Interviewer: The target is a bacterial type II toxin-antitoxin system toxin of the RelE/ParE family: MSYSLRIKGSAVKALRRIPKTDRVRLIEAIDRLAAEPAAGGVLKGEFQGLRRLRVGSYRIIYEVDQGELTILVVRIGHRKDVYR

The starting binder is an antibody Fv: VH: QVQLVQSGAEVKKPGASVKVSCKASGYTFTGSNISWVRQAPGQGIEWMGWINPNNGNTNYAQKVQGRVTMTTDRSTSTAYMDLRSLRSDDTAVYYCARLQLQPYSDNNYSYYYEVWGQGTTVTVSS VL: DVVMTQSPLSLPVTLGQPASISCRSSQSLDFLGLFDLLNWFQQRPGQSPRRLIYKAEIRDSGVPDRFSGSGSGTDFTLKISRVEAEDVGFYYCMQDLKEPFTFGGGTKVEIK

Folding the sequences together gives this model.
Amino acid sequence: MSYSLRIKGSAVKALRRIPKTDRVRLIEAIDRLAAEPAAGGVLKGEFQGLRRLRVGSYRIIYEVDQGELTILVVRIGHRKDVYR
Amino acid sequence: QVQLVQSGAEVKKPGASVKVSCKASGYTFTGSNISWVRQAPGQGIEWMGWINPNNGNTNYAQKVQGRVTMTTDRSTSTAYMDLRSLRSDDTAVYYCARLQLQPYSDNNYSYYYEVWGQGTTVTVSS
Amino acid sequence: DVVMTQSPLSLPVTLGQPASISCRSSQSLDFLGLFDLLNWFQQRPGQSPRRLIYKAEIRDSGVPDRFSGSGSGTDFTLKISRVEAEDVGFYYCMQDLKEPFTFGGGTKVEIK
């Protein structure tokens, strides 16, 4: 079963600023989530209900909606900045 | 195991019709579109159109518009391509495929792993 | 329709040497400023097409790393770093940004 992918506008802007080599790796990782929505670890506290996928020094913060079969990429950033 | 298995070779006369089947297995049939392409002998690949098995929506390439009908049968997970008023230049290998060919507008898109049928040779000769 | 133009049409190569295939589109294939909707397909003799590269640069699952894609906008390249005997066949670029989706005319790769 394959999920639809959505990328929040702020995450699109973040991706545009990321160097192309890293951006390609991040996009590939996001695409794989359509088949493996649970690949990222579950987040707690302020980010409860969201998941995190690690790609080198970057993190992809996303949410899985099983009812709509949709993955929403909420944030993308360097591990030092993405939780702020 | 994701597979698309097509019906066997067909020999037709000009003016006839051909209906090629494409049986899907190993995935949720209604979860992705089925594309049809063809390849004439010694030539490149030509996109013919796609069908959405969930709602029956189709999009046909202009070159075959009016002569092609694409359908699905959800109970058998089978897609069909019916090409009418055959001409000798319709001689080709016809493929069904699940392709990532539909980016959504704005920030929304779908991704599918690609799979191709084995091809169905259709020969149109008098 | 988006016209896809490939060069060369025929590419004889020496086994173990690099190969390069060019594809040009009549309009930009950029999506959202993130990636280009350009695919590369391989078709070995007697076989169905197989996607090698999607989004201009991403290798599909199981594709050897000697294949790489590059380019953006309207100009794209497929490279084979060291051609092997199994790489003989036809290669096609294809755009999936705008319907009708269209293929390049193909490049025949053969060992000389």

Where do they meet?

Designer: The heavy chain's CDR-H3 loop runs along the toxin strand from Leu5 to Ile7, while the light chain's CDR-L1 and CDR-L2 face helical residues between Val12 and Asp31. Numbering is sequential along each chain, with binder residues marked heavy or light and the rest belonging to the toxin. All structures and binding effects here are computed, and only experiments could confirm them.

Interviewer: The first step is light Leu34Val. What happens?

Designer: The leucine rests against Val12 and Leu15 and makes a backbone hydrogen bond to Arg23. Valine ranks worse. It meets Arg23, Val24 and Ile27 in a shifted pose, and heavy Asn107 and Tyr109 lose their backbone pairing with the toxin strand. The shorter side chain probably cannot reach the original hydrophobic patch.

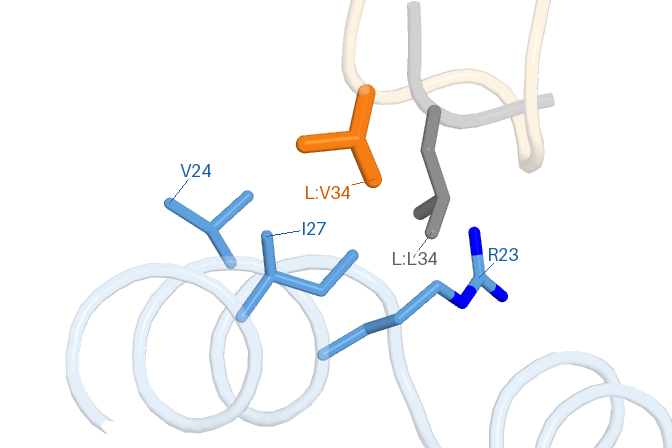
Light Leu34Val near Arg23, Val24 and Ile27, with the old binder laid onto the new pose, the old side chain gray, the new orange and target residues blue. These views use one predicted model apiece and draw its polar contacts as dashes; the text goes by what most predictions agree on, which may be fewer bonds.

Interviewer: What about light Lys55Asn?

Designer: This lysine lies against Ile27 and forms a salt bridge with Asp31. The replacement is predicted to be very damaging, and no reliable pose emerges. Asparagine lacks both the charge and the long carbon chain, which may explain the loss.

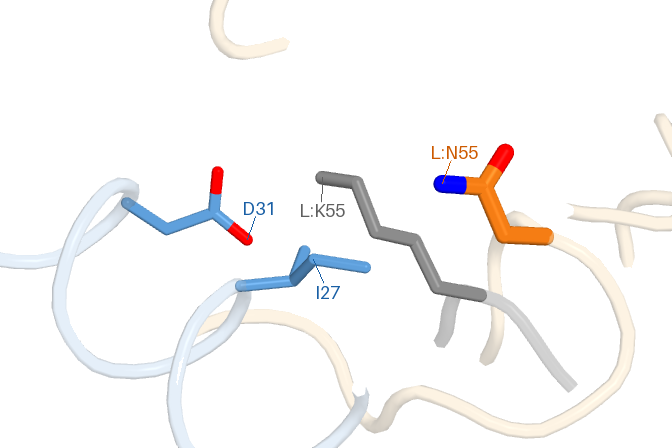
Light Lys55Asn with toxin Ile27 and Asp31.

Interviewer: And light Leu34Asp?

Designer: That again removes the leucine touching Val12 and Leu15. It ranks far worse, leaving the binder's placement uncertain. Burying a charge against those nonpolar side chains would likely be costly.

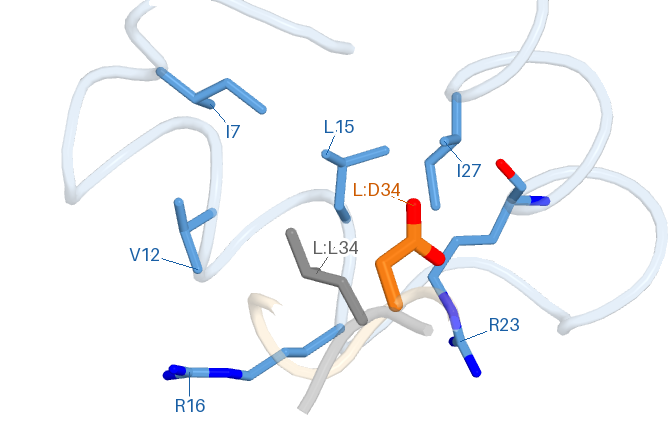
Light Leu34Asp laid onto the earlier pose, near toxin Val12, Leu15 and Arg23.

Interviewer: How does light Ile58Arg fare?

Designer: The isoleucine sits against Glu28. Arginine is predicted to bind far worse. It touches Ile27 and Glu28 and gains a salt bridge with Asp31, but backbone hydrogen bonds to Leu5, Ile7 and Arg23 disappear elsewhere. Accommodating the long side chain seems to cost more than the ion pair returns.

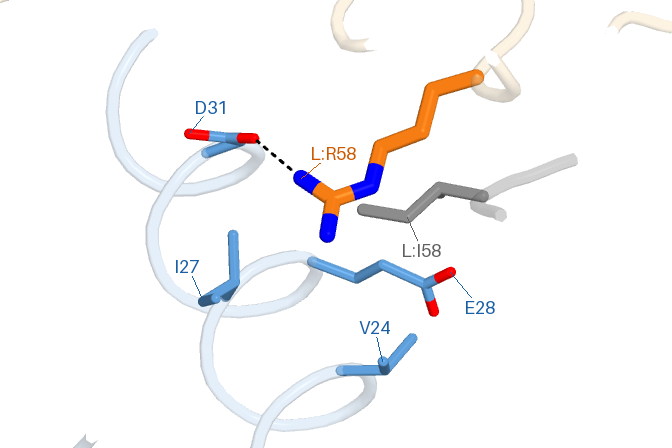
Light Ile58Arg with toxin Val24, Ile27, Glu28 and Asp31.

Interviewer: And light Ile58Val?

Designer: This trims a methyl group from the same Glu28 contact, and it underperforms in silico. Valine still reaches Glu28, and heavy Tyr111 picks up Leu5, but heavy Asn107 loses its backbone pairing with Ile7 and heavy Asn108 leaves Arg6. Isoleucine's size may help seat the whole binder.

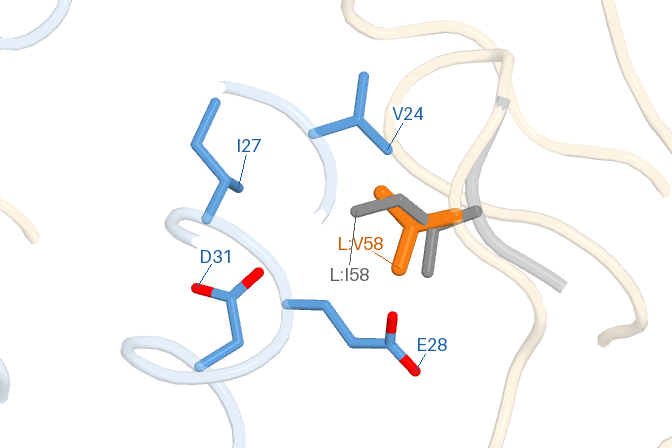
Light Ile58Val with toxin Val24, Ile27, Glu28 and Asp31.

Interviewer: What does light Phe35Ile do?

Designer: The ring leans on Ile27. Isoleucine is predicted to be tolerated, ranking about the same, so the starting design stays. It touches Val24 and Ile27, while heavy Asn108 loses Arg6. An aromatic ring appears unnecessary here.

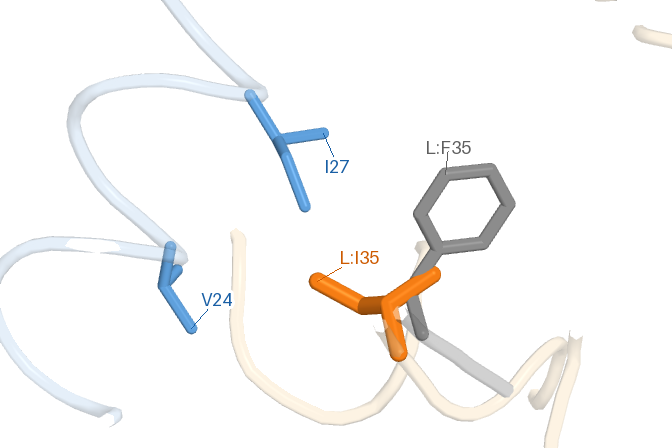
Light Phe35Ile with toxin Val24 and Ile27.

Interviewer: What about light Glu57Leu?

Designer: The glutamate forms a salt bridge with Lys20. Leucine ranks better, giving the best design so far, on which the next step builds. It settles against Val24 and the pose shifts: heavy Tyr104 now touches Ile7 and heavy Ser105 pairs with its backbone, while heavy Asn107 and Tyr109 give up their strand pairing. Exposed salt bridges often contribute little, so a hydrophobic contact may be worth more, though the rearranged heavy loop could also matter.

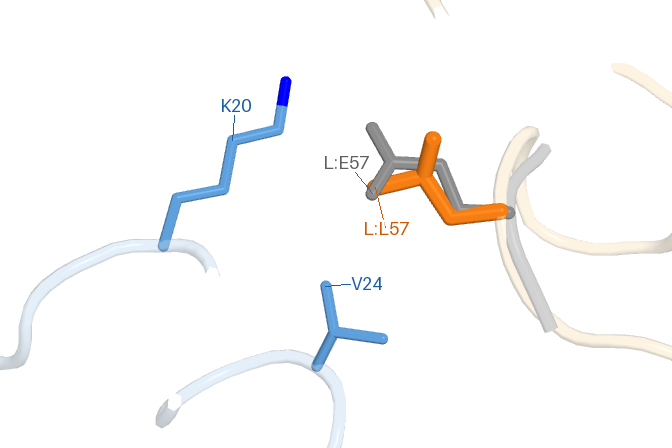
Light Glu57Leu with toxin Lys20 and Val24.

Interviewer: How about light Gly33Arg?

Designer: The glycine only grazes Arg16 and Arg23. Arginine is expected to hurt. It merely brushes Arg23, the pose moves, and heavy Ser105 loses its bond to Ile7, although heavy Asn108 and Tyr109 gain contacts. A bulky positive residue probably sits poorly beside the toxin's arginines.

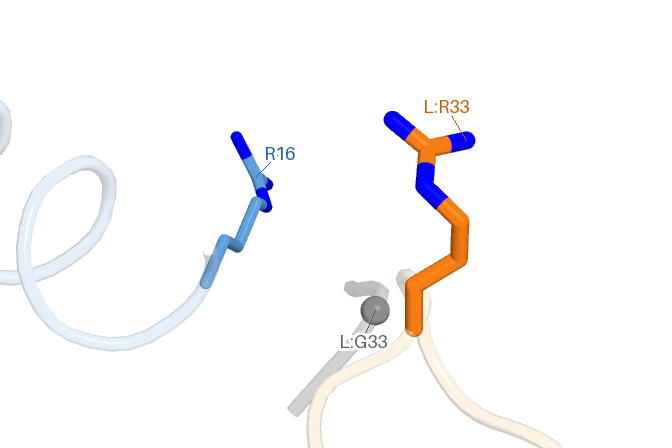
Light Gly33Arg with toxin Arg16.

Interviewer: And light Leu57Phe?

Designer: The leucine contacts Val24. Phenylalanine is predicted to bind worse. It keeps that contact, but heavy Ser105 no longer pairs with Ile7. The ring may be too bulky or rigid to fit as leucine does.

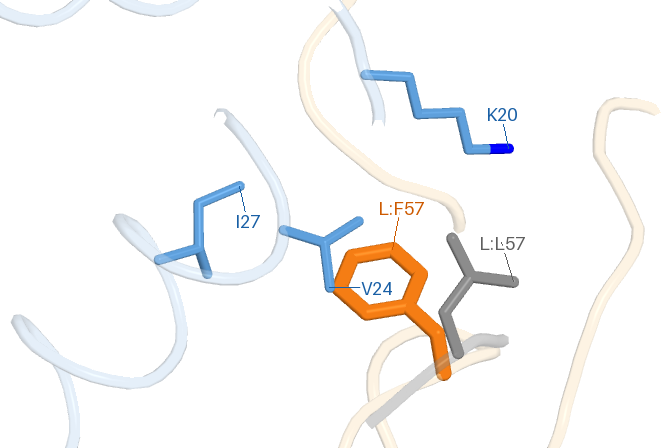
Light Leu57Phe with toxin Lys20, Val24 and Ile27.

Interviewer: What happens with heavy Asn107Asp?

Designer: In the best design so far, this asparagine has no lasting contact with the toxin. The ranking is essentially unchanged, and the replacement is not kept. Aspartate finds no steady partner either, which probably explains the indifference. The bond from heavy Ser105 to Ile7 also goes, so losing it need not be damaging by itself.

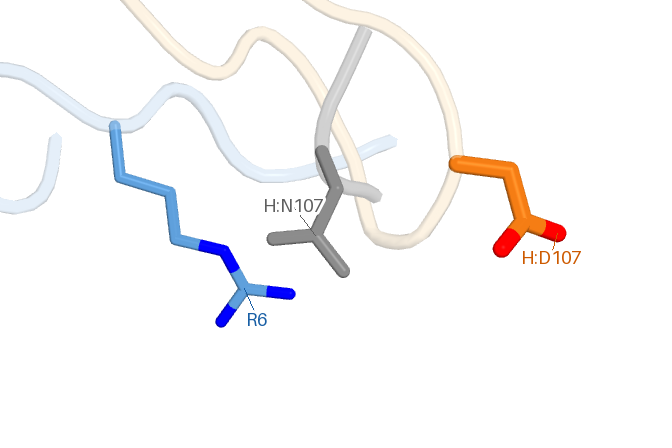
Heavy Asn107Asp with toxin Arg6.

Interviewer: And light Phe35Val?

Designer: The phenylalanine still rests on Ile27. Valine underperforms in silico. It scarcely reaches Ile27, although light Ile58 gains contact with Val24. Since isoleucine is tolerated in the starting design, sufficient hydrophobic reach seems to be the requirement.

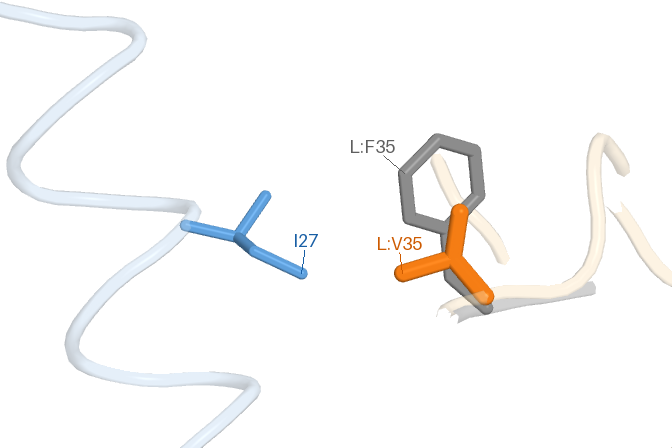
Light Phe35Val with toxin Ile27.

Interviewer: What does light Ile58Val do in this background?

Designer: The isoleucine touches Glu28 as before, and valine again ranks worse. That contact survives, while heavy Ser105 loses its pairing with Ile7. The local contacts do not explain the penalty, but it appears in both backgrounds.

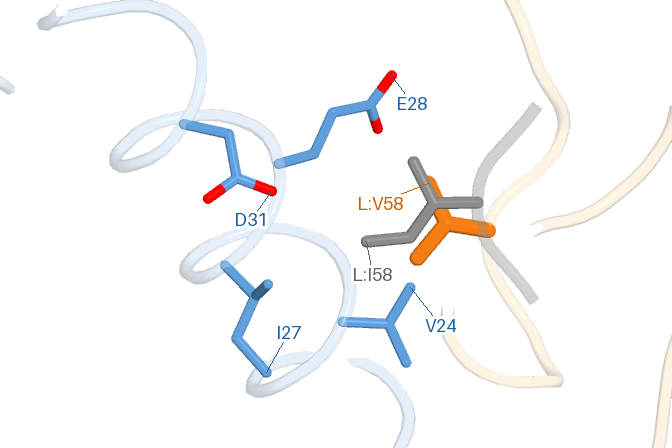
Light Ile58Val beside toxin Val24, Ile27, Glu28 and Asp31.

Interviewer: How does heavy Gln102Thr fare?

Designer: The glutamine makes only glancing contact with Leu5 and Asp31. Threonine outperforms it in silico and is carried forward. It nestles against Leu5 and Ile7, suggesting that a compact, branched side chain suits the strand's hydrophobic face better than a long polar one.

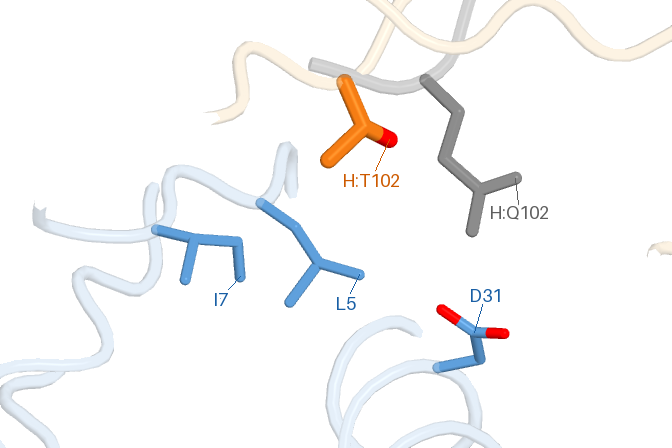
Heavy Gln102Thr with toxin Leu5, Ile7 and Asp31.

Interviewer: And heavy Thr102Leu?

Designer: This replaces the threonine lying against Leu5 and Ile7, and is predicted to be damaging. The pose shifts and leucine holds no steady contact. Heavy Pro103 loses Arg6 and its backbone bond with Ile7, and heavy Tyr104 leaves Val12, while heavy Tyr109 and Tyr111 gain contacts. The space is probably too tight for leucine.

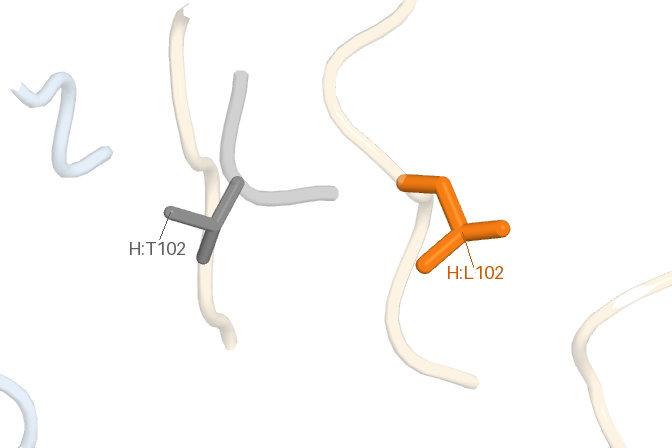
Heavy Thr102Leu, with the old binder laid onto the new pose and no toxin residue near enough to draw.

Interviewer: What about heavy Ser105Gly?

Designer: The serine pairs with Ile7, backbone to backbone. Glycine is expected to help, and it is kept. The same hydrogen bond remains, so the contacts offer no explanation. Glycine's wider range of backbone angles might let the loop follow the strand with less strain.

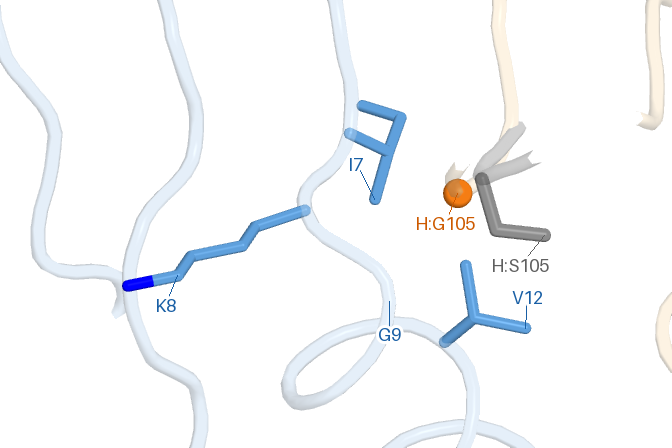
Heavy Ser105Gly with toxin Ile7, Lys8, Gly9 and Val12.

Interviewer: Which design comes out best overall?

Designer: The one combining light Glu57Leu, heavy Gln102Thr and heavy Ser105Gly. It ranks far better than the start, and its interface is predicted with confidence. Its sequence is: VH: QVQLVQSGAEVKKPGASVKVSCKASGYTFTGSNISWVRQAPGQGIEWMGWINPNNGNTNYAQKVQGRVTMTTDRSTSTAYMDLRSLRSDDTAVYYCARLQLTPYGDNNYSYYYEVWGQGTTVTVSS VL: DVVMTQSPLSLPVTLGQPASISCRSSQSLDFLGLFDLLNWFQQRPGQSPRRLIYKALIRDSGVPDRFSGSGSGTDFTLKISRVEAEDVGFYYCMQDLKEPFTFGGGTKVEIK

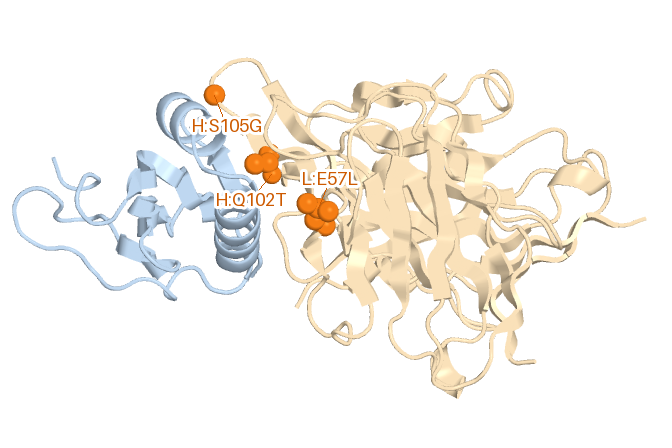
The final complex, with the toxin pale blue, the binder pale orange and side chains that differ from the start as orange spheres.

Interviewer: So what does this target want from a binder?

Designer: Along the toxin strand, the predictions favor a close-fitting heavy loop. That means compact threonine at heavy 102 against Leu5, heavy Pro103 and Gly105 pairing with the Ile7 backbone, and heavy Tyr104 covering Ile7 and Val12.

On the helices, they favor hydrophobic side chains of matched size: light Leu34 against Leu15 and Arg16, phenylalanine or isoleucine at light 35 against Ile27, light Leu57 against Val24, and light Ile58 across Val24, Ile27 and Glu28. Polar contacts complete the site, with Asp31 taking a salt bridge from light Lys55 and a hydrogen bond from light Tyr54, and the CDR-L1 backbone bonding to Arg16 and Arg23.

They disfavor shortening light 34, 35 or 58 to valine, putting aspartate at light 34 or arginine at light 33 or 58, and trading light Lys55 for asparagine. Extra bulk, as with phenylalanine at light 57 or leucine at heavy 102, is also expected to hurt, so fit appears to matter as much as hydrophobicity.